# Refining a minibinder against ribosomal protein uL24

The target was the bacterial large ribosomal subunit protein uL24.

Target sequence: MARVTRLKKGDTVVVVSGAERTSKKNRGHILKIDLAAGRAIVQGLNFAKKHQRQKKQDVQGGIIQIEAPIRISNLMLVCPKCGEPSRVGVRRVDGKRMRVCKKCDAEFV

Starting binder sequence: GPDYRELLKQAVIEVKELIKKSEDEDDRELLQKLLDALKKVLKNKNASEETLKMTYETAVDIIEDIKAP

Structure prediction before any mutation:
Amino acid sequence: MARVTRLKKGDTVVVVSGAERTSKKNRGHILKIDLAAGRAIVQGLNFAKKHQRQKKQDVQGGIIQIEAPIRISNLMLVCPKCGEPSRVGVRRVDGKRMRVCKKCDAEFV
Amino acid sequence: GPDYRELLKQAVIEVKELIKKSEDEDDRELLQKLLDALKKVLKNKNASEETLKMTYETAVDIIEDIKAP
């Protein structure tokens, strides 16, 4: 289970609860974080149908699919070093706050 | 239960102080984003109790992470 303070745009995450947990694709990178709502938009996950109005004569309007927000409590970071879903700690290294994988102890931004 | 609006107002004050004290540019950026979110929620007089609680819990988590040695 991830905390909003320890995820960033671009992180690879995996869905660990909810309907997407068992799908073929349950990993993606974070496109956007909504701090107040505690939600994130993850590329390729949680598609919802949206009706898009035609914007140009040669661009057809209709129903498109776009990623809907996912609760951050349903996500877990995939560590960039060991590749495992893990909980994330923090540690100050040389005056800079670094994230720490709880499984392999790797430090990263 | 708790008065989340008062707690959020107190969080605004603390976040502003942490921005002044923080020497880490990444910390200041995160704190500024938090400050903006806090102010936006406080301006919304119709925000639900769930929204107020979740925003406050997020603020506490960030403040604690920034203050940790």

All structures, and all judgments of whether binding rose, fell or held steady, were computed rather than measured.

## Trial 1: D65E

Asp65, on the binder's third helix, formed a hydrogen bond with the target's Thr5 and a salt bridge with its Arg6. Lengthening it with D65E left computed binding about level, and the starting design remained the current lead. Glu65 kept the salt bridge and rested against target Thr5 and Arg97, while the hydrogen bond disappeared and binder Thr58 lost contact with target Val4. Charge apparently mattered more here than exact length.

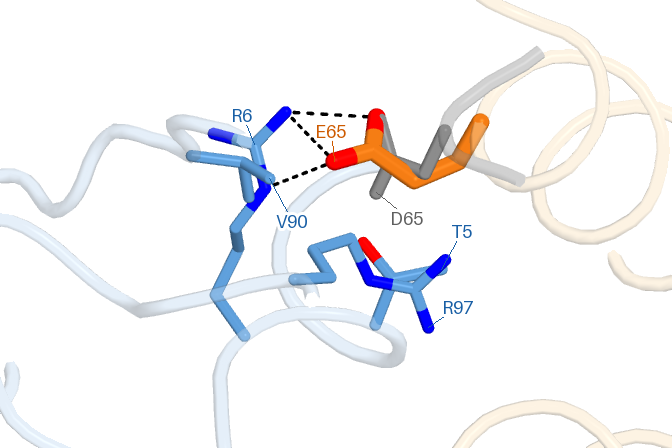
D65E, with the old side chain in gray, the new one in orange, and target Thr5, Arg6, Val90 and Arg97 in blue. Dashes in these pictures mark polar contacts in a single prediction; the text follows the consensus of the predictions, so the two can differ.

## Trial 2: D65S/I66L

This pair replaced the acid facing target Arg6 with serine and reshaped neighboring Ile66, which only grazed target Arg92 and Arg97. The predicted effect was negative. The variant could not be placed reliably on the target. Losing the salt bridge was a plausible cause, but neither substitution was tested alone.

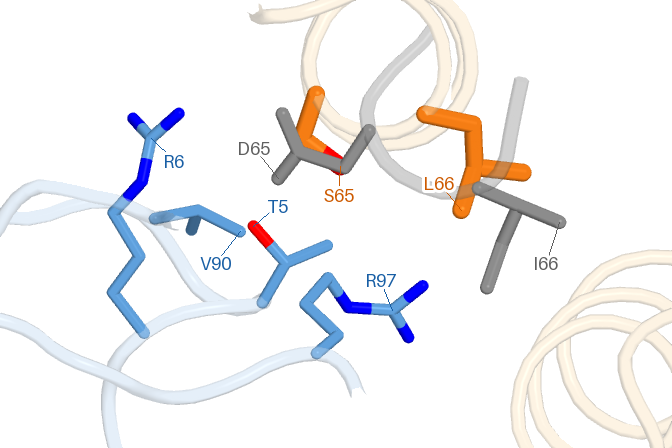
D65S/I66L with target Thr5, Arg6, Val90 and Arg97.

## Trial 3: E50R/D65P

On the third helix, Glu50, in faint contact with target Arg71, became arginine, and Asp65, the partner of target Thr5 and Arg6, became proline. Computed binding went down, and no dependable binding arrangement emerged. Proline removes the charge and tends to disrupt helices, although repulsion between the new arginine and target Arg71 may also have contributed.

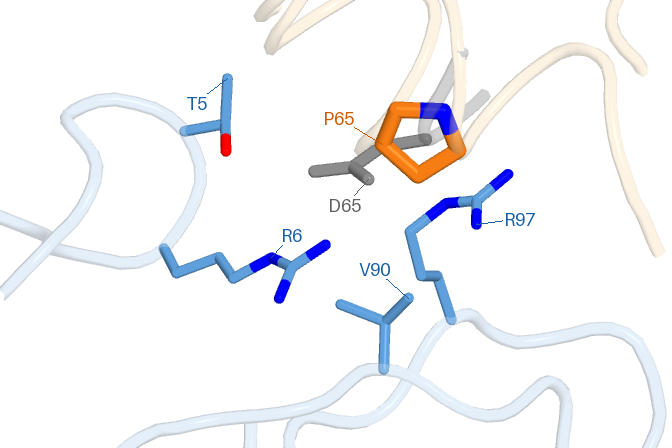
D65P laid onto the earlier design's pose, with target Thr5, Arg6, Val90 and Arg97.

## Trial 4: I62E/P69H

Binder Ile62 lay against target Thr5, while the terminal Pro69 brushed target Arg92. Changing them to glutamate and histidine gave a design that was inferior by the score. Its position on the target was uncertain. Putting a charge at a packing site may have been costly, but the effects of the substitutions could not be separated.

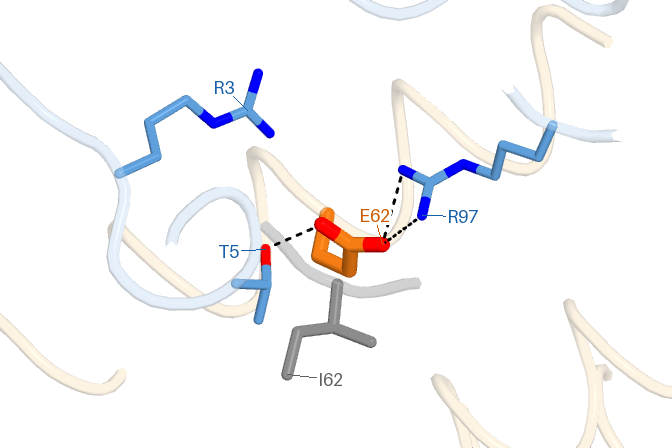
I62E with target Arg3, Thr5 and Arg97.

## Trial 5: K67R

Lys67, late in the third helix, had no consistent contact with the target. Exchanging it for arginine was predicted to be neutral, so the starting design stayed. Arg67 found no partner either, which probably explained the indifference, although the contact between binder Thr58 and target Val4 lapsed.

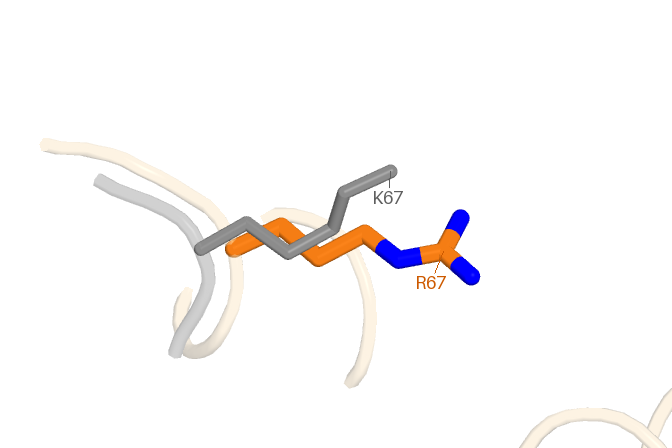
K67R, with no target residue near enough to draw.

## Trial 6: A68I

Ala68, in the binder's C-terminal loop, made only glancing contact with target Arg92. Enlarging it to isoleucine brought a predicted gain, and this variant became the current lead.

Ile68 nestled against target Val90, and its backbone formed a hydrogen bond with target Arg92. Elsewhere, binder Thr58 and Ile62 reached target Leu35, and binder Asp24 traded a hydrogen bond to the backbone of target Arg97 for a salt bridge with target Lys96. The larger nonpolar side chain probably anchored the tail on a target strand that alanine could scarcely reach.

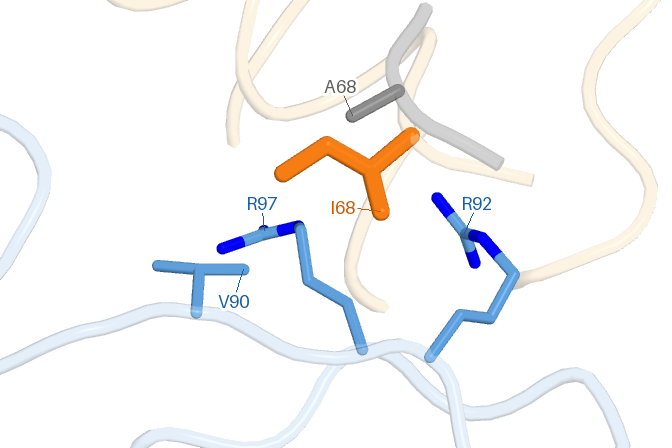
A68I with target Val90, Arg92 and Arg97.

## Trial 7: T58I

In the current lead, Thr58 on the third helix touched target Val4 and Leu35 and hydrogen-bonded to the latter's backbone. With isoleucine in its place, computed binding went up, and T58I was carried forward.

Ile58 kept the packing without the hydrogen bond. Binder Ala37 now met target Ala36, binder Met54 met target Ala37, and binder Thr55 bonded to the backbone of target Ala36, while binder Asp65 lost its bond to target Thr5. The extra hydrocarbon may have seated the helix better on this largely nonpolar patch.

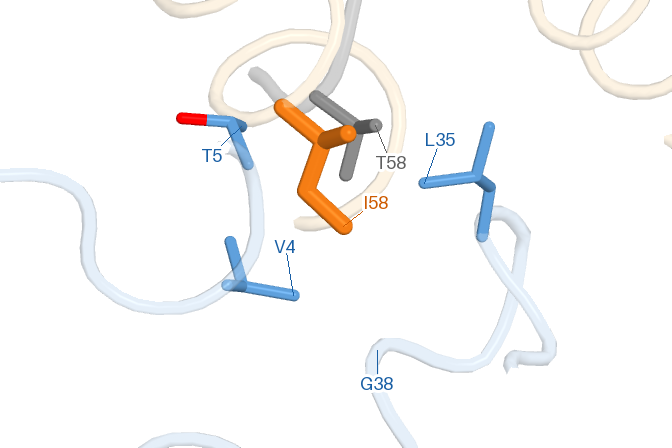
T58I with target Val4, Thr5, Leu35 and Gly38.

## Trial 8: L52K

L52K put a positive charge on the third helix, in place of a leucine with no lasting target contact. The prediction hardly moved, and the substitution was not kept. Lys52 also stayed clear of the target, suggesting that this position had little say in the interface.

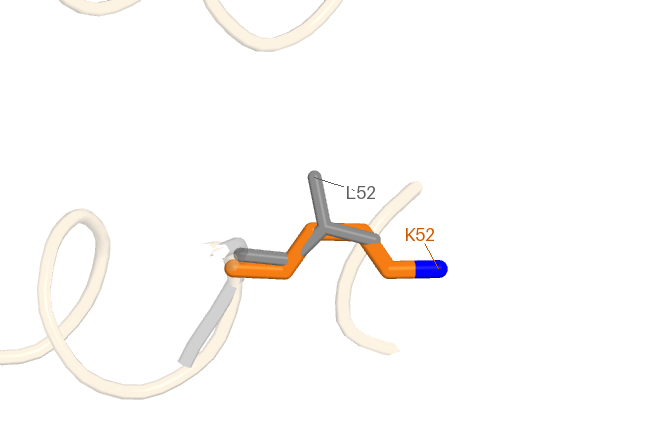
L52K, with no target residue close enough to show.

## Trial 9: K33D

Lys33, on the binder's second helix, just skimmed target Leu35. Reversing its charge had a positive predicted effect, and K33D joined the current lead. Asp33 touched the same leucine just as lightly, so the contacts did not explain the result. One possibility was that removing a positive charge eased longer-range repulsion from a target rich in arginine and lysine.

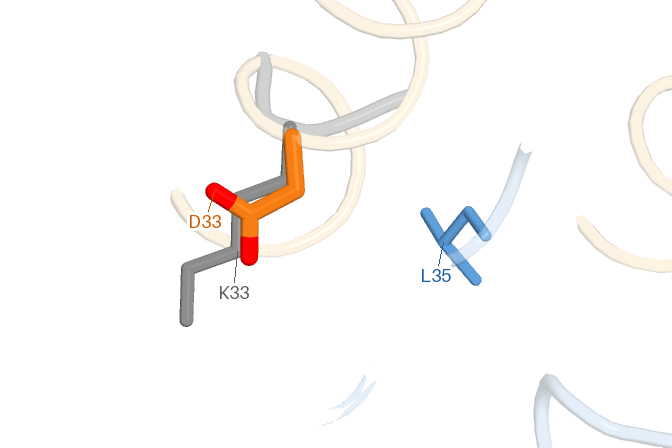
K33D beside target Leu35.

## Trial 10: T51Q/T55L

Two threonines on the third helix changed together: Thr51, which had no regular target partner, and Thr55, by now only lightly touching target Ala36. The variant was superior by the score and became the current lead.

Gln51 formed a hydrogen bond to the backbone of target Ala36, while Leu55 grazed target Leu35 and Ala36. Binder Met54 gained contact with target Gly38, and binder Ile62 left target Leu35. Glutamine's reach or leucine's nonpolar surface could have helped, but neither could be credited alone.

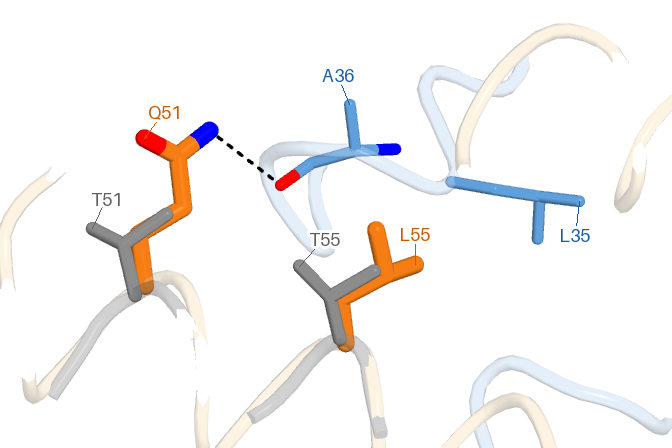
T51Q/T55L with target Leu35 and Ala36.

## Trial 11: D65R

Binder Asp65 now paired with target Arg6 and lay against target Val90. Replacing it with arginine caused a large predicted loss. Arg65 kept the valine contact but lost the salt bridge. New contacts, from binder Glu50 to target Arg71 and from binder Asp61 to target Ala2 and Thr5, did not compensate. Taken with the tolerated glutamate, this suggested that the site needed a negative charge to answer target Arg6.

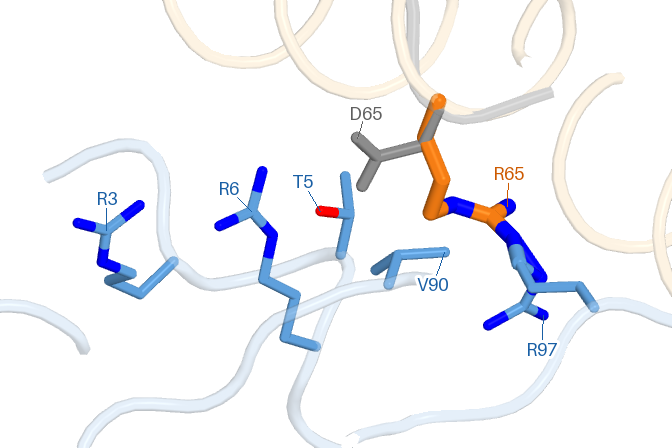
D65R with target Arg3, Thr5, Arg6, Val90 and Arg97.

## Trial 12: L34E

Leu34, on the second helix, had marginal contact with target Leu35. When it became glutamate, computed binding went down. Glu34 made the same marginal contact, so the interface offered no clear explanation. The leucine may have supported the binder's own helical packing, where a charge would fit poorly.

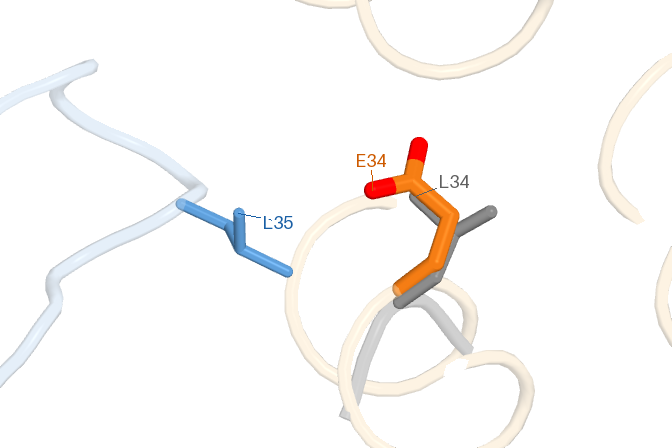
L34E beside target Leu35.

## Trial 13: I58L

I58L moved the branch point of the binder side chain resting on target Val4 and Leu35. Predicted binding was essentially unchanged, and isoleucine was retained. Leu58 leaned on target Thr5 instead, which suggested that a similar amount of hydrocarbon could serve equally well against a neighboring part of the surface.

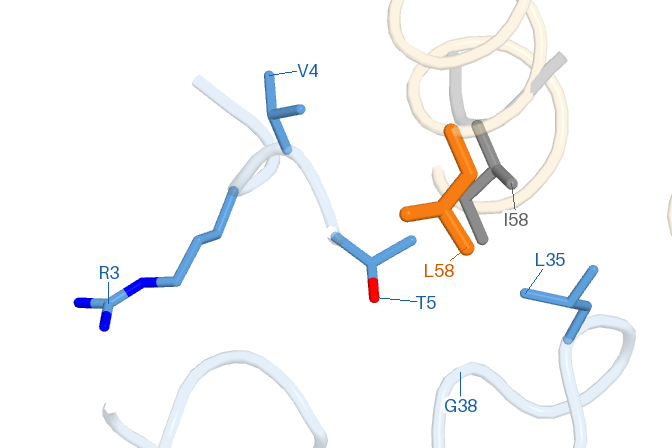
I58L with target Arg3, Val4, Thr5, Leu35 and Gly38.

## Trial 14: D33N

Binder Asp33, at the fringe of target Leu35, was exchanged for its uncharged counterpart, asparagine. The two designs were comparable by the score, and aspartate stayed. Asn33 kept the same faint contact. The earlier predicted gain at this position therefore seemed to come more from removing lysine than from adding an acid.

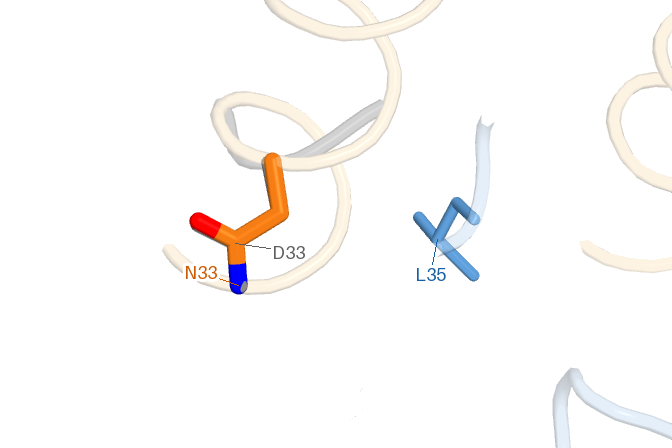
D33N beside target Leu35.

## Trial 15: D27R/Q51E

Asp27, on the second helix, formed salt bridges with target Arg92 and Arg97, and binder Gln51 bonded to the backbone of target Ala36. They became arginine and glutamate, respectively. The predicted effect was strongly negative.

Arg27 now confronted those arginines with a like charge, and Glu51 had no stable contact. Binder Asp24 and Asp26 lost their salt bridges with target Lys96, and binder Met54 left target Gly38, although binder Asp65 gained a bridge to target Arg97. Repulsion probably disturbed the acidic cluster, but charged glutamate also cannot donate a hydrogen bond as glutamine does, so the blame could be shared.

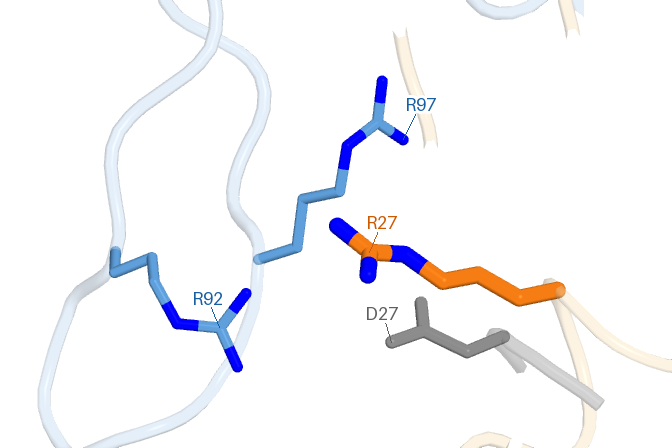
D27R with target Arg92 and Arg97.

## Trial 16: I58R

Binder Ile58, still seated on target Val4 and Leu35, was replaced by arginine. Computed binding held roughly steady, leaving the current lead in place. Arg58 lay along target Thr5 and hydrogen-bonded to the backbones of target Leu35 and Ala36. Binder Ile62 regained target Leu35, but binder Gln51 lost its hydrogen bond and binder Met54 left target Ala37 and Gly38. Arginine's hydrocarbon stem and polar tip apparently supplied about as much as was displaced.

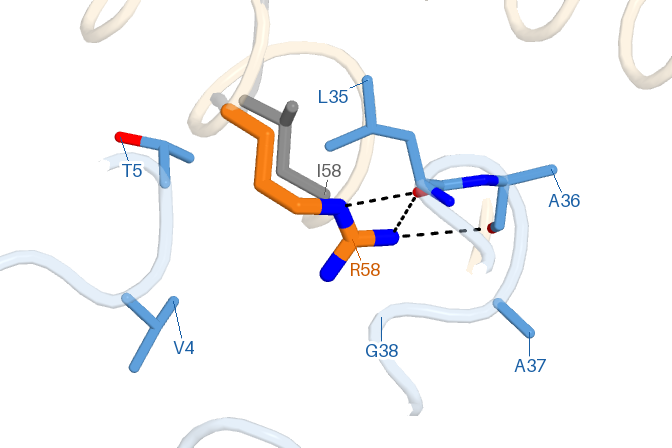
I58R with target Val4, Thr5, Leu35, Ala36, Ala37 and Gly38.

## What the target wanted from a binder

The best design carried K33D/T51Q/T55L/T58I/A68I. It was far superior to the start by the score, and its interface was predicted with confidence.

Final binder sequence: GPDYRELLKQAVIEVKELIKKSEDEDDRELLQDLLDALKKVLKNKNASEEQLKMLYEIAVDIIEDIKIP

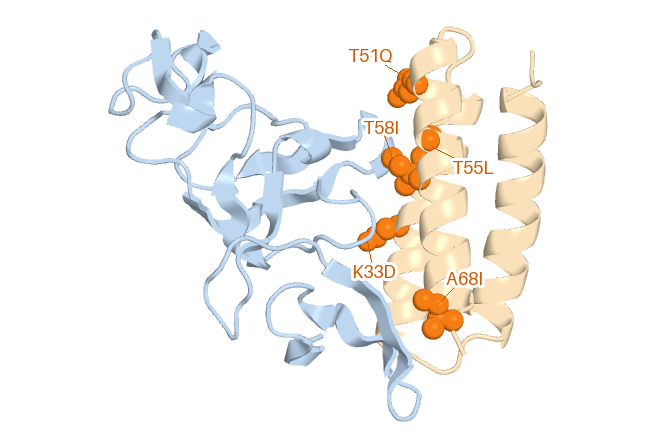
The final complex, with the target in pale blue, the binder in pale orange, and side chains that differ from the start as orange spheres.

The predictions favored acidic side chains opposite the target's basic ones. Binder Asp24 and Asp26 paired with target Lys96, binder Asp27 with target Arg92 and Arg97, binder Asp61 with target Arg3, and binder Asp65 with target Arg6. Glutamate also served at position 65.

They also favored ample hydrocarbon at the packing sites. Isoleucine at binder position 68 reached target Val90, while position 58 did better with isoleucine than threonine and accepted leucine or arginine about equally. Binder Ala37, Val41 and Met54 covered the target's Leu35 to Gly38 stretch, and binder Ile62 met target Thr5. Hydrogen bonds completed the interface: binder Gln51, introduced together with Leu55, reached the backbone of target Ala36, and the backbones of binder Ile66 and Ile68 engaged target Arg92.

The predictions argued against arginine at binder position 65, glutamate at 34, and lysine at 33, where aspartate or asparagine was preferable. Arginine at 27, glutamate at 51 or 62, and serine or proline at 65 also looked best avoided, although each was tested only as part of a pair.